# Nanobody variants against a Desulfovibrionaceae helix-turn-helix domain protein

The starting design was a nanobody (VHH) that sat with all three CDR loops against a helix-turn-helix domain protein from Desulfovibrionaceae. All structures and binding outcomes here were computed, and none was measured.

Target sequence: MKRDGNKIRAWMVERRISVSDVARSAGISRSMVSETIHGRRNNRKALRALIEVGCPEKLLSLPEDLQGQQAA

Starting nanobody: EVQLVESGGGLVQPGGSLRLSCAASGFIFRIYYMSWVRQAPGKGLEWIGRISNGDDISYNPSLKSLVTISRDNSKNTLYLQMNSLRAEDTATYYCARTTYRSELFDGIWGQGTTVTVSS

The two are predicted to dock like this:
């Protein structure tokens, strides 16, 4: 199952969160965030930033090591 | 540097009201969920409520009638209005940057502001 970038972007627009907001929060480029949103990459900083601002995890198709962040 | 600074605490009489503020800096305040949590002396942490990056607010049901959470994104400030205060509301009150996954968190917290309700 791949990441649904259109649903992620729709959620972000509804919350008034831009790709630039996520990129700045994560300390990475806008292109890295966009590519991660659309499933071309699994940048962990981008995915963590999306989780932290409330993006539903069901939309993110997280790698196993990012699921359940309460382990440590 | 990410900082949260609570203010507005102090001594108040039972039945009184108090508004706490939390000033945020070093991050994009408007895109994060924010929470209020308190800790009475000698007790564990008690979640008060959470406000989303939209219009959604969730409250601890036992406190819902006594508190109101709001935010002003243009001022990077989170607020807690408390009414009808009682001695058991004596606590250190913390604001925190949270995710929707957790109502308690182990990330970014303020230093707290102390509210004392004296009979």
């Amino acid at each position: 199952m791949k990441r649904d970038g259109n649903k992620i972007r729709a959620w972000m627009v509804e919350r008034r969160i831009s790709v630039s907001d996520v990129a700045r929060s994560a300390g990475i480029s806008r292109s890295m965030v966009s590519e991660t949103i659309h499933g071309r990459r699994n940048n962990r900083k981008a995915l963590r930033a999306l989780i932290e601002v409330g993006c539903p995890e069901k939309l993110l198709s997280l790698p196993e090591d990012l699921q359940g962040q309460q382990a440590a | 540097e990410v900082q949260l600074v609570e203010s507005g605490g102090g001594l108040v009489q039972p039945g009184g009201s108090l508004r706490l503020s939390c000033a945020a800096s070093g991050f994009i305040f408007r895109i994060y969920y924010m929470s209020w949590v308190r800790q009475a002396p000698g007790k564990g942490l008690e979640w008060i409520g959470r406000i989303s990056n939209g219009d959604d607010i969730s409250y601890n049901p036992s406190l819902k009638s006594l508190v109101t959470i709001s935010r002003d994104n243009s001022k990077n400030t989170l607020y807690l209005q408390m009414n009808s205060l009682r001695a058991e509301d004596t606590a250190t009150y913390y604001c925190a940057r949270t995710t929707y996954r957790s109502e308690l968190f182990d990330g970014i917290w303020g230093q707290g502001t102390t509210v004392t309700v004296s009979s």

Numbering is sequential along each chain and follows no antibody scheme. CDR1 lay across target Ile17, Asp21, Arg24, Ser25 and Val53. CDR2 gathered around target Arg15, while CDR3 reached target Glu52, Gly54 and Glu57. Each variant was built on the best design so far, the incumbent, and compared with it.

## Tyr32 to Lys

Tyr32 in CDR1 hydrogen-bonded to target Ser25 and rested against target Val53. Changing it to Lys weakened predicted affinity, and the incumbent stayed. The variant had no reliable pose. A flexible, charged chain was probably a poor substitute for an aromatic ring beside valine.

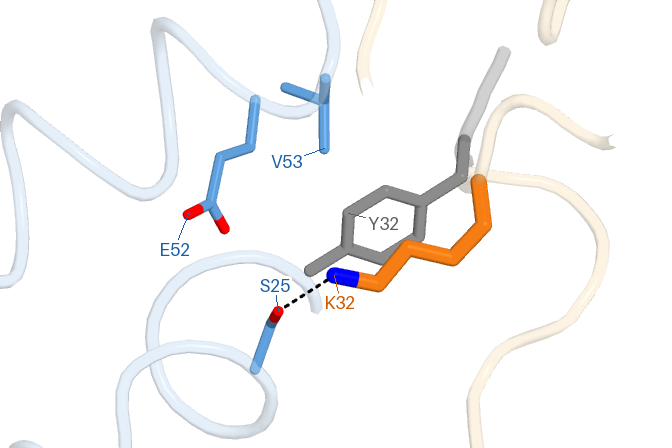
Binder Tyr32 to Lys, with the old side chain in gray, the new one in orange, and target Ser25, Glu52 and Val53 in blue. Only one of the repeated predictions is pictured each time, with dashes for its possible hydrogen bonds; the text counts only contacts that most of the models share.

## Ile31 to Leu and Arg101 to Val

Ile31 in CDR1 nestled among target Ile17, Asp21 and Val53, and Arg101 in CDR3 formed a salt bridge with target Glu57. When Leu and Val were introduced at these positions, the modelled complex was weaker, and neither was kept. The pose was uncertain, so either altered packing or the missing charge could have been responsible.

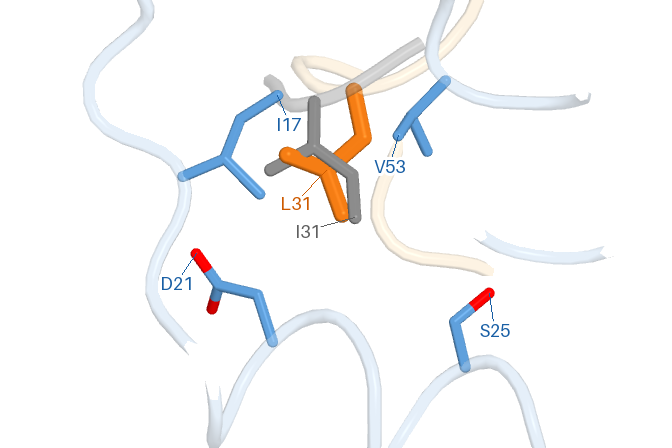
Binder Ile31 to Leu, with target Ile17, Asp21, Ser25 and Val53.

## Arg30 to Lys

Arg30 in CDR1 made a salt bridge with target Asp21 and a hydrogen bond to the backbone of target Arg16, close to the like charge of target Arg24. The Lys variant showed reduced predicted binding and was dropped. It could not be placed with confidence. Since Lys preserves the charge, arginine's reach and branched hydrogen-bonding group may have mattered.

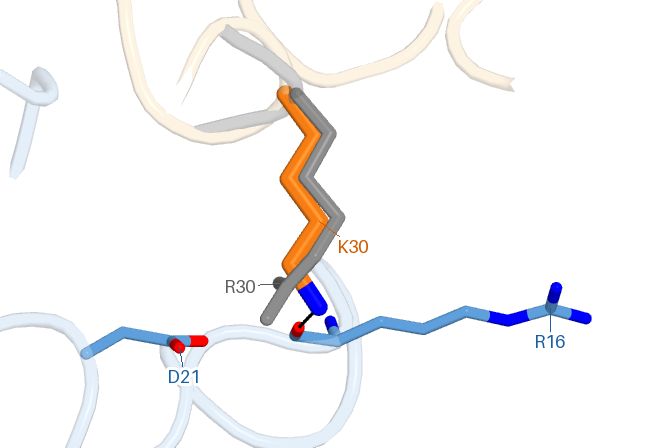
Binder Arg30 to Lys, with target Arg16 and Asp21.

## Ile28 to Val

Ile28 in CDR1 lay against target Asp21 and Arg24. The predicted effect of shortening it to Val was weaker binding, so Ile stayed.

Val kept both neighbours, and its backbone hydrogen-bonded to target Ser25. Gains elsewhere included a salt bridge from binder Arg97 to target Glu52, but binder Ser52 and Asp56 lost their bonds to target Arg15. That loss may have outweighed the gains.

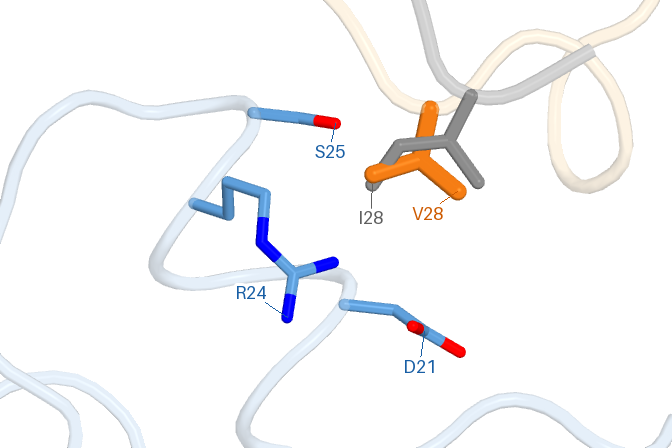
Binder Ile28 to Val, with target Asp21, Arg24 and Ser25.

## Ile31 to Leu

Binder Ile31, seated between target Ile17, Asp21 and Val53, was next changed to Leu alone. This yielded a looser binder in the prediction and was not kept. No dependable pose emerged. Leu matches Ile in size but branches further from the backbone, which suggested that this largely hydrophobic spot was sensitive to shape.

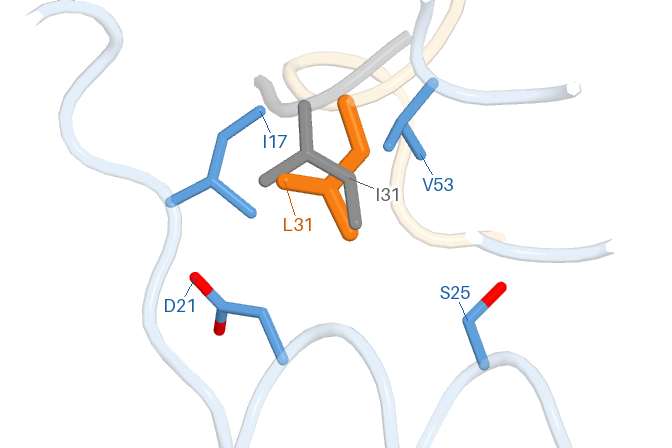
Binder Ile31 to Leu, beside target Ile17, Asp21, Ser25 and Val53.

## Ile31 to Trp

The same Ile31, touching target Ile17, Asp21 and Val53, was replaced with Trp. This change greatly weakened predicted affinity, and Ile was retained. The variant's contacts could not be assigned reliably, but the indole ring was probably too bulky for a site that had not suited even Leu.

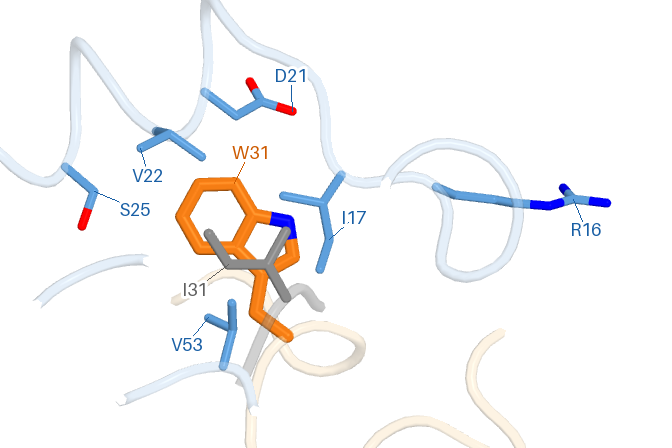
Binder Ile31 to Trp, with target residues including Ile17, Asp21, Val22 and Val53.

## Arg101 to Asp

Binder Arg101 lay along target Glu57 and paired with its charge. When Asp was introduced, the computed complex was weaker, and the incumbent stood. There was no trustworthy pose, though Asp would be expected to remove the salt bridge and bring two acids together.

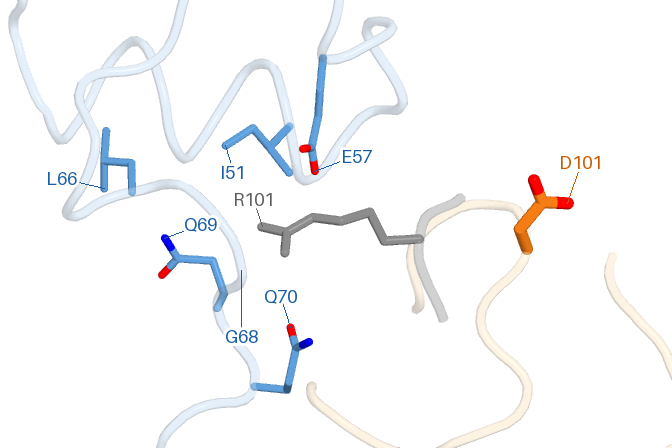
Binder Arg101 to Asp, laid onto the earlier design's pose, with target residues including Ile51, Glu57, Leu66 and Gly68.

## Tyr100 to Phe

Tyr100 in CDR3 covered target Gly54 and hydrogen-bonded to the backbone of target Glu57. The Phe variant showed essentially unchanged predicted binding and was not adopted. Phe still covered target Gly54 without the hydrogen bond, so the hydroxyl apparently contributed little.

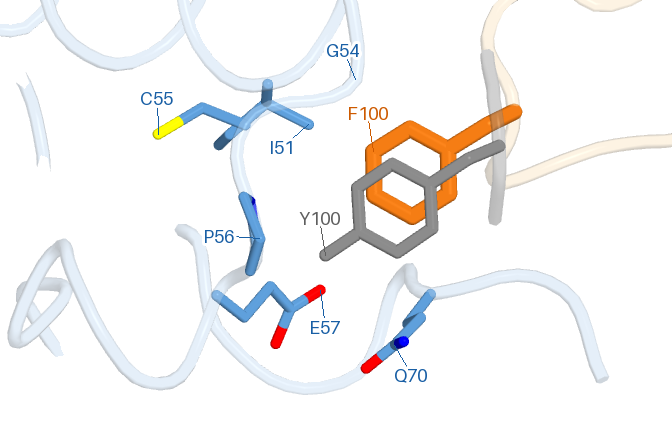
Binder Tyr100 to Phe, with target residues including Gly54, Cys55, Pro56 and Glu57.

## Ser52 to Asp

Ser52 in CDR2 hydrogen-bonded to target Arg15. The predicted effect of changing it to Asp was stronger binding, and this variant became the incumbent.

Asp52 formed a salt bridge with target Arg15, while binder Asp56 gave up its own. Binder Tyr100 also settled against target Glu57. Position 52 seemed the better place from which to offer the arginine a carboxylate.

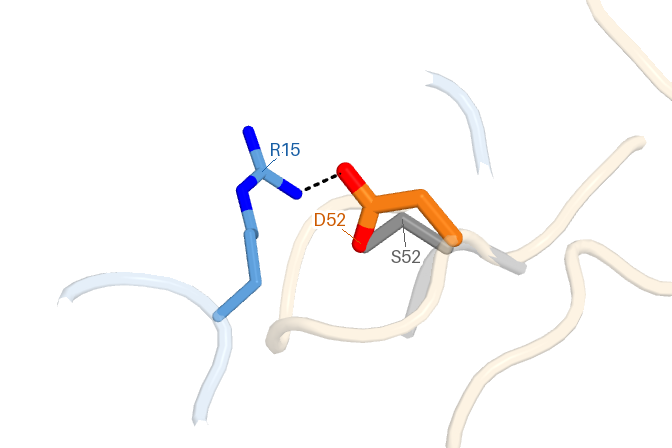
Binder Ser52 to Asp, with target Arg15.

## Glu103 to Ser

Glu103 in CDR3 had no lasting contact with the target. Changing it to Ser yielded a binder predicted to be about equivalent to the incumbent, which stayed. Ser made no lasting contact either, and although binder Asn53 stopped packing against target Arg15, removing the acid seemed to matter little.

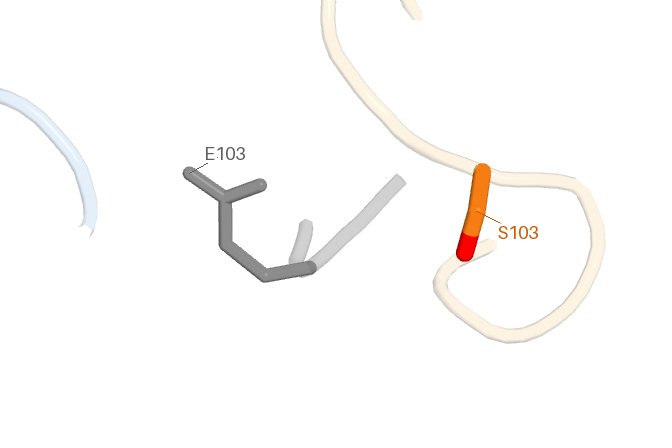
Binder Glu103 to Ser, with the old binder laid onto the new pose and no target residue close enough to draw.

## Tyr100 to Pro and Leu104 to Pro

In the incumbent, Tyr100 lay against target Gly54, Cys55 and Glu57 and hydrogen-bonded to the backbone of the latter two. Leu104, also in CDR3, had no stable target contact. Changing both to Pro improved predicted affinity, and both were carried forward.

Pro100 kept only the contact with target Gly54, and Pro104 gained none. Binder Tyr32 and Asn53 lost packing against target Glu52 and Arg15, respectively, so the contacts did not explain the gain. The prolines may have stiffened CDR3 in a suitable shape, but neither could be credited alone.

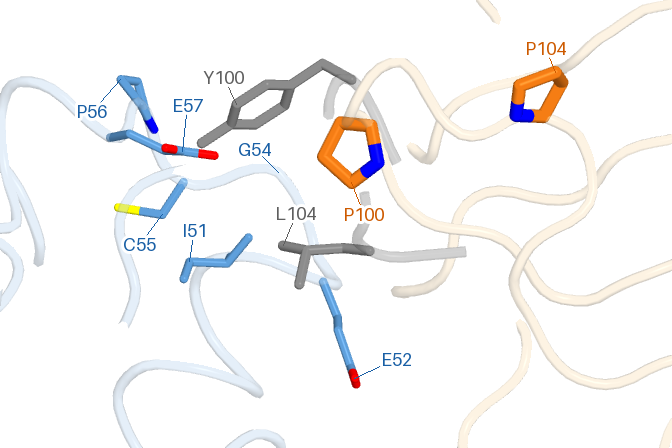
Binder Tyr100 to Pro and Leu104 to Pro, with target residues including Glu52, Gly54, Cys55 and Glu57.

## Glu103 to Arg

Binder Glu103 still had no steady partner on the target. When Arg was introduced, the modelled complex was tighter, and the variant became the incumbent.

Arg103 found no steady partner either, and binder Tyr32 lost its contact with target Val53, leaving no direct explanation. CDR3 faced target Glu52 and Glu57, so longer-range attraction was plausible. The earlier neutral result with Ser suggested that merely removing the acid was not enough.

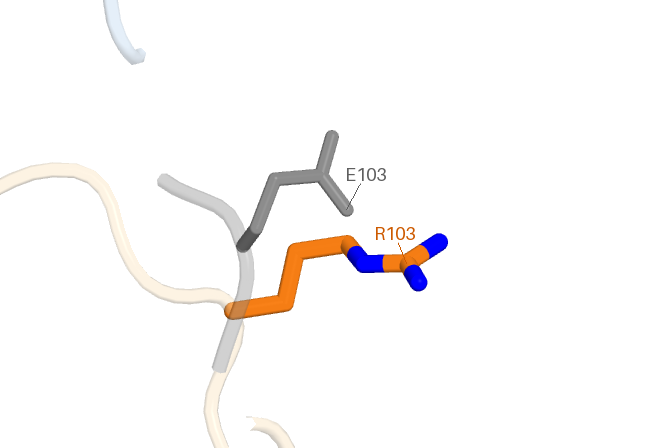
Binder Glu103 to Arg, with no target residue close enough to draw.

## Ile28 to Arg and Gly54 to Trp

Binder Ile28 rested on target Asp21 and Arg24, while the binder's own Gly54, in CDR2, grazed target Arg15. The variant with Arg28 and Trp54 showed sharply reduced predicted binding and was discarded.

Arg28 formed a salt bridge with target Asp21 but approached the like charge of target Arg24, and Trp54 leaned on target Glu14 and Arg15. Binder Ile31 lost contact with target Ile17, as did binder Pro100 with target Gly54. Repulsion, added bulk or both may have unseated the existing packing.

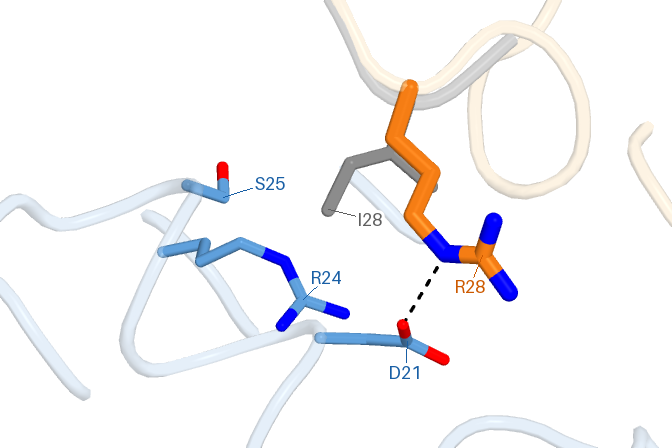
Binder Ile28 to Arg, with target Asp21, Arg24 and Ser25.

## Pro100 to Ala

Binder Pro100 now sat against target Glu52 and Gly54. The predicted effect of changing it to Ala was weaker binding, so Pro stayed.

Ala only brushed target Ile51, Glu52 and Gly54. Binder Tyr32 regained target Val53, but binder Arg30 came near the positive charge of target Arg24. The proline ring probably supplied packing, and perhaps rigidity, that a methyl group could not.

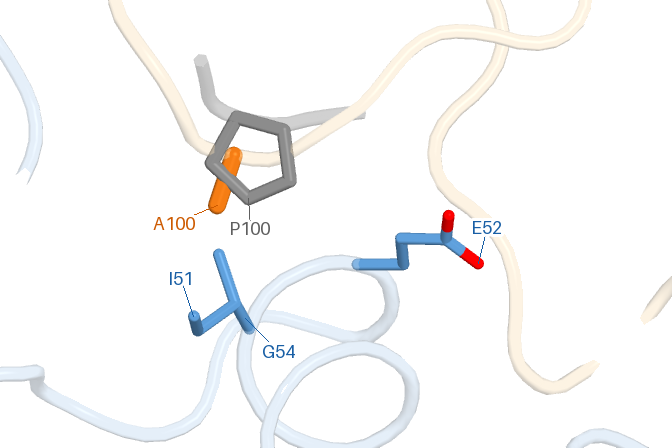
Binder Pro100 to Ala, with target Ile51, Glu52 and Gly54.

## Ile28 to Asp and Arg30 to Lys

Binder Ile28 touched target Asp21 and Arg24, and binder Arg30 bonded to target Asp21 and the backbone of target Arg16. Changing them to Asp and Lys yielded a far looser binder in the prediction, and neither was kept.

Asp28 paired with target Arg24 but sat near the negative target Asp21. Lys30 retained the salt bridge, lost the backbone hydrogen bond and lay close to target Arg24. Binder Ile31 also came off target Ile17. With opposite target charges side by side, either charge at position 28 apparently met repulsion, although neither was tested alone.

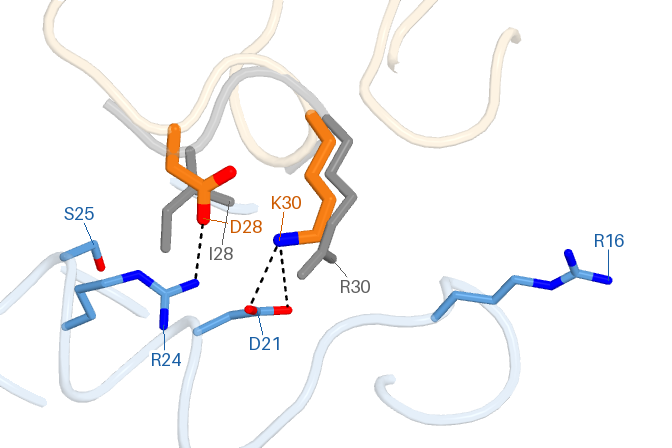
Binder Ile28 to Asp and Arg30 to Lys, with target Arg16, Asp21, Arg24 and Ser25.

## Asp56 to Thr

Asp56 in CDR2 made only glancing contact with target Arg15. Changing it to Thr left predicted affinity about as it was, and the incumbent remained. Thr had no persistent target contact. This acid was presumably dispensable once binder Asp52 held the arginine.

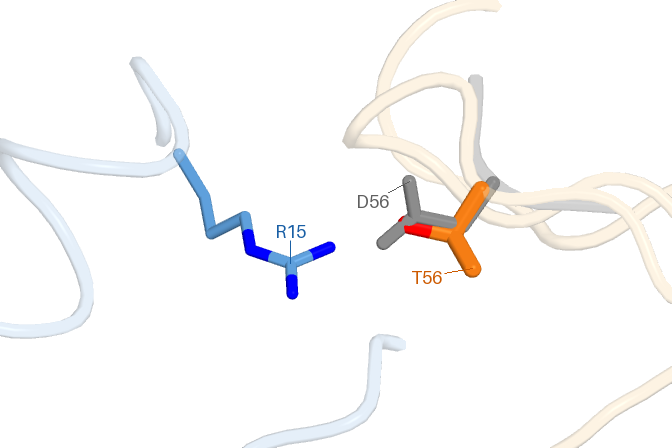
Binder Asp56 to Thr, with target Arg15.

## Asp52 to Asn and Arg101 to Glu

Binder Asp52 formed a salt bridge with target Arg15. Binder Arg101 formed another with target Glu57, lay against target Ile51 and Gly68, and hydrogen-bonded to the backbone of target Leu66. When Asn52 and Glu101 were introduced, the computed complex was far weaker, and the variant was dropped.

Asn52 scarcely reached target Arg15, and Glu101 faced the like charge of target Glu57. Binder Asn53 lost its hydrogen bond to the backbone of target Val53, and binder Pro100 left target Glu52, while binder Tyr32 and Tyr33 gained some packing. Losing the salt bridges was the likely cause, though their shares could not be separated.

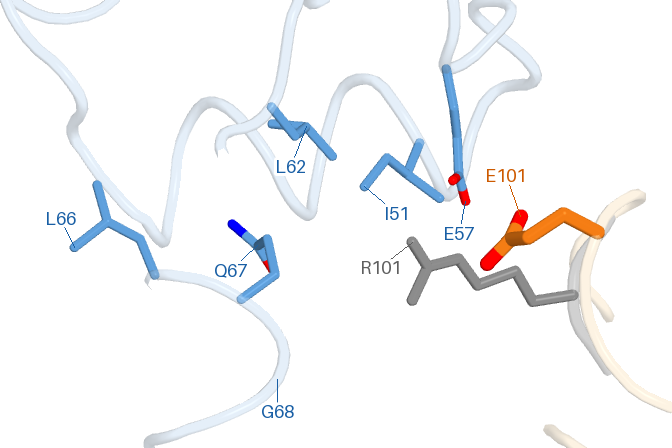
Binder Arg101 to Glu, with target residues including Ile51, Glu57, Leu66 and Gly68.

## The final design

The best design overall carried Ser52 to Asp, Tyr100 to Pro, Glu103 to Arg and Leu104 to Pro. Its predicted binding was far better than that of the start, and its interface was modelled with confidence.

Final nanobody: EVQLVESGGGLVQPGGSLRLSCAASGFIFRIYYMSWVRQAPGKGLEWIGRIDNGDDISYNPSLKSLVTISRDNSKNTLYLQMNSLRAEDTATYYCARTTPRSRPFDGIWGQGTTVTVSS

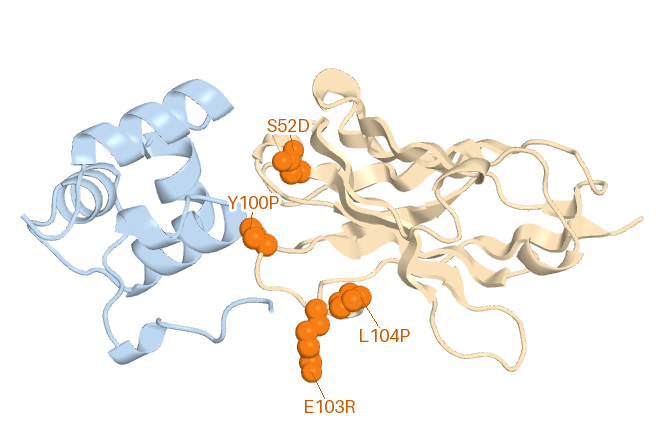
The whole final complex, with the target in pale blue, the binder in pale orange and the side chains that differ from the start as orange spheres.

## What this target wants from a binder

In CDR1, the predictions favored Ile28 against target Asp21 and Arg24, Arg30 bonding to target Asp21 and the Arg16 backbone, and Ile31 fitted between target Ile17 and Val53. Even close substitutes fared worse at these positions, and Tyr was preferred to Lys at binder position 32.

In CDR2, they favored an acid at position 52 for target Arg15, alongside binder Asn53, which hydrogen-bonded to that arginine and the backbone of target Val53. In CDR3, they favored Pro100 against target Glu52 and Gly54, accompanied by binder Pro104, and Arg101 paired with target Glu57. Binder Arg103 helped without steady contact, and position 56 tolerated Thr once Asp52 was present.

The predictions argued against bulk or altered branching at binder position 31, Ala at 100 and an acid at 101. On the weaker evidence of paired changes, they also argued against either charge at 28, Trp at 54 and losing the acid at 52.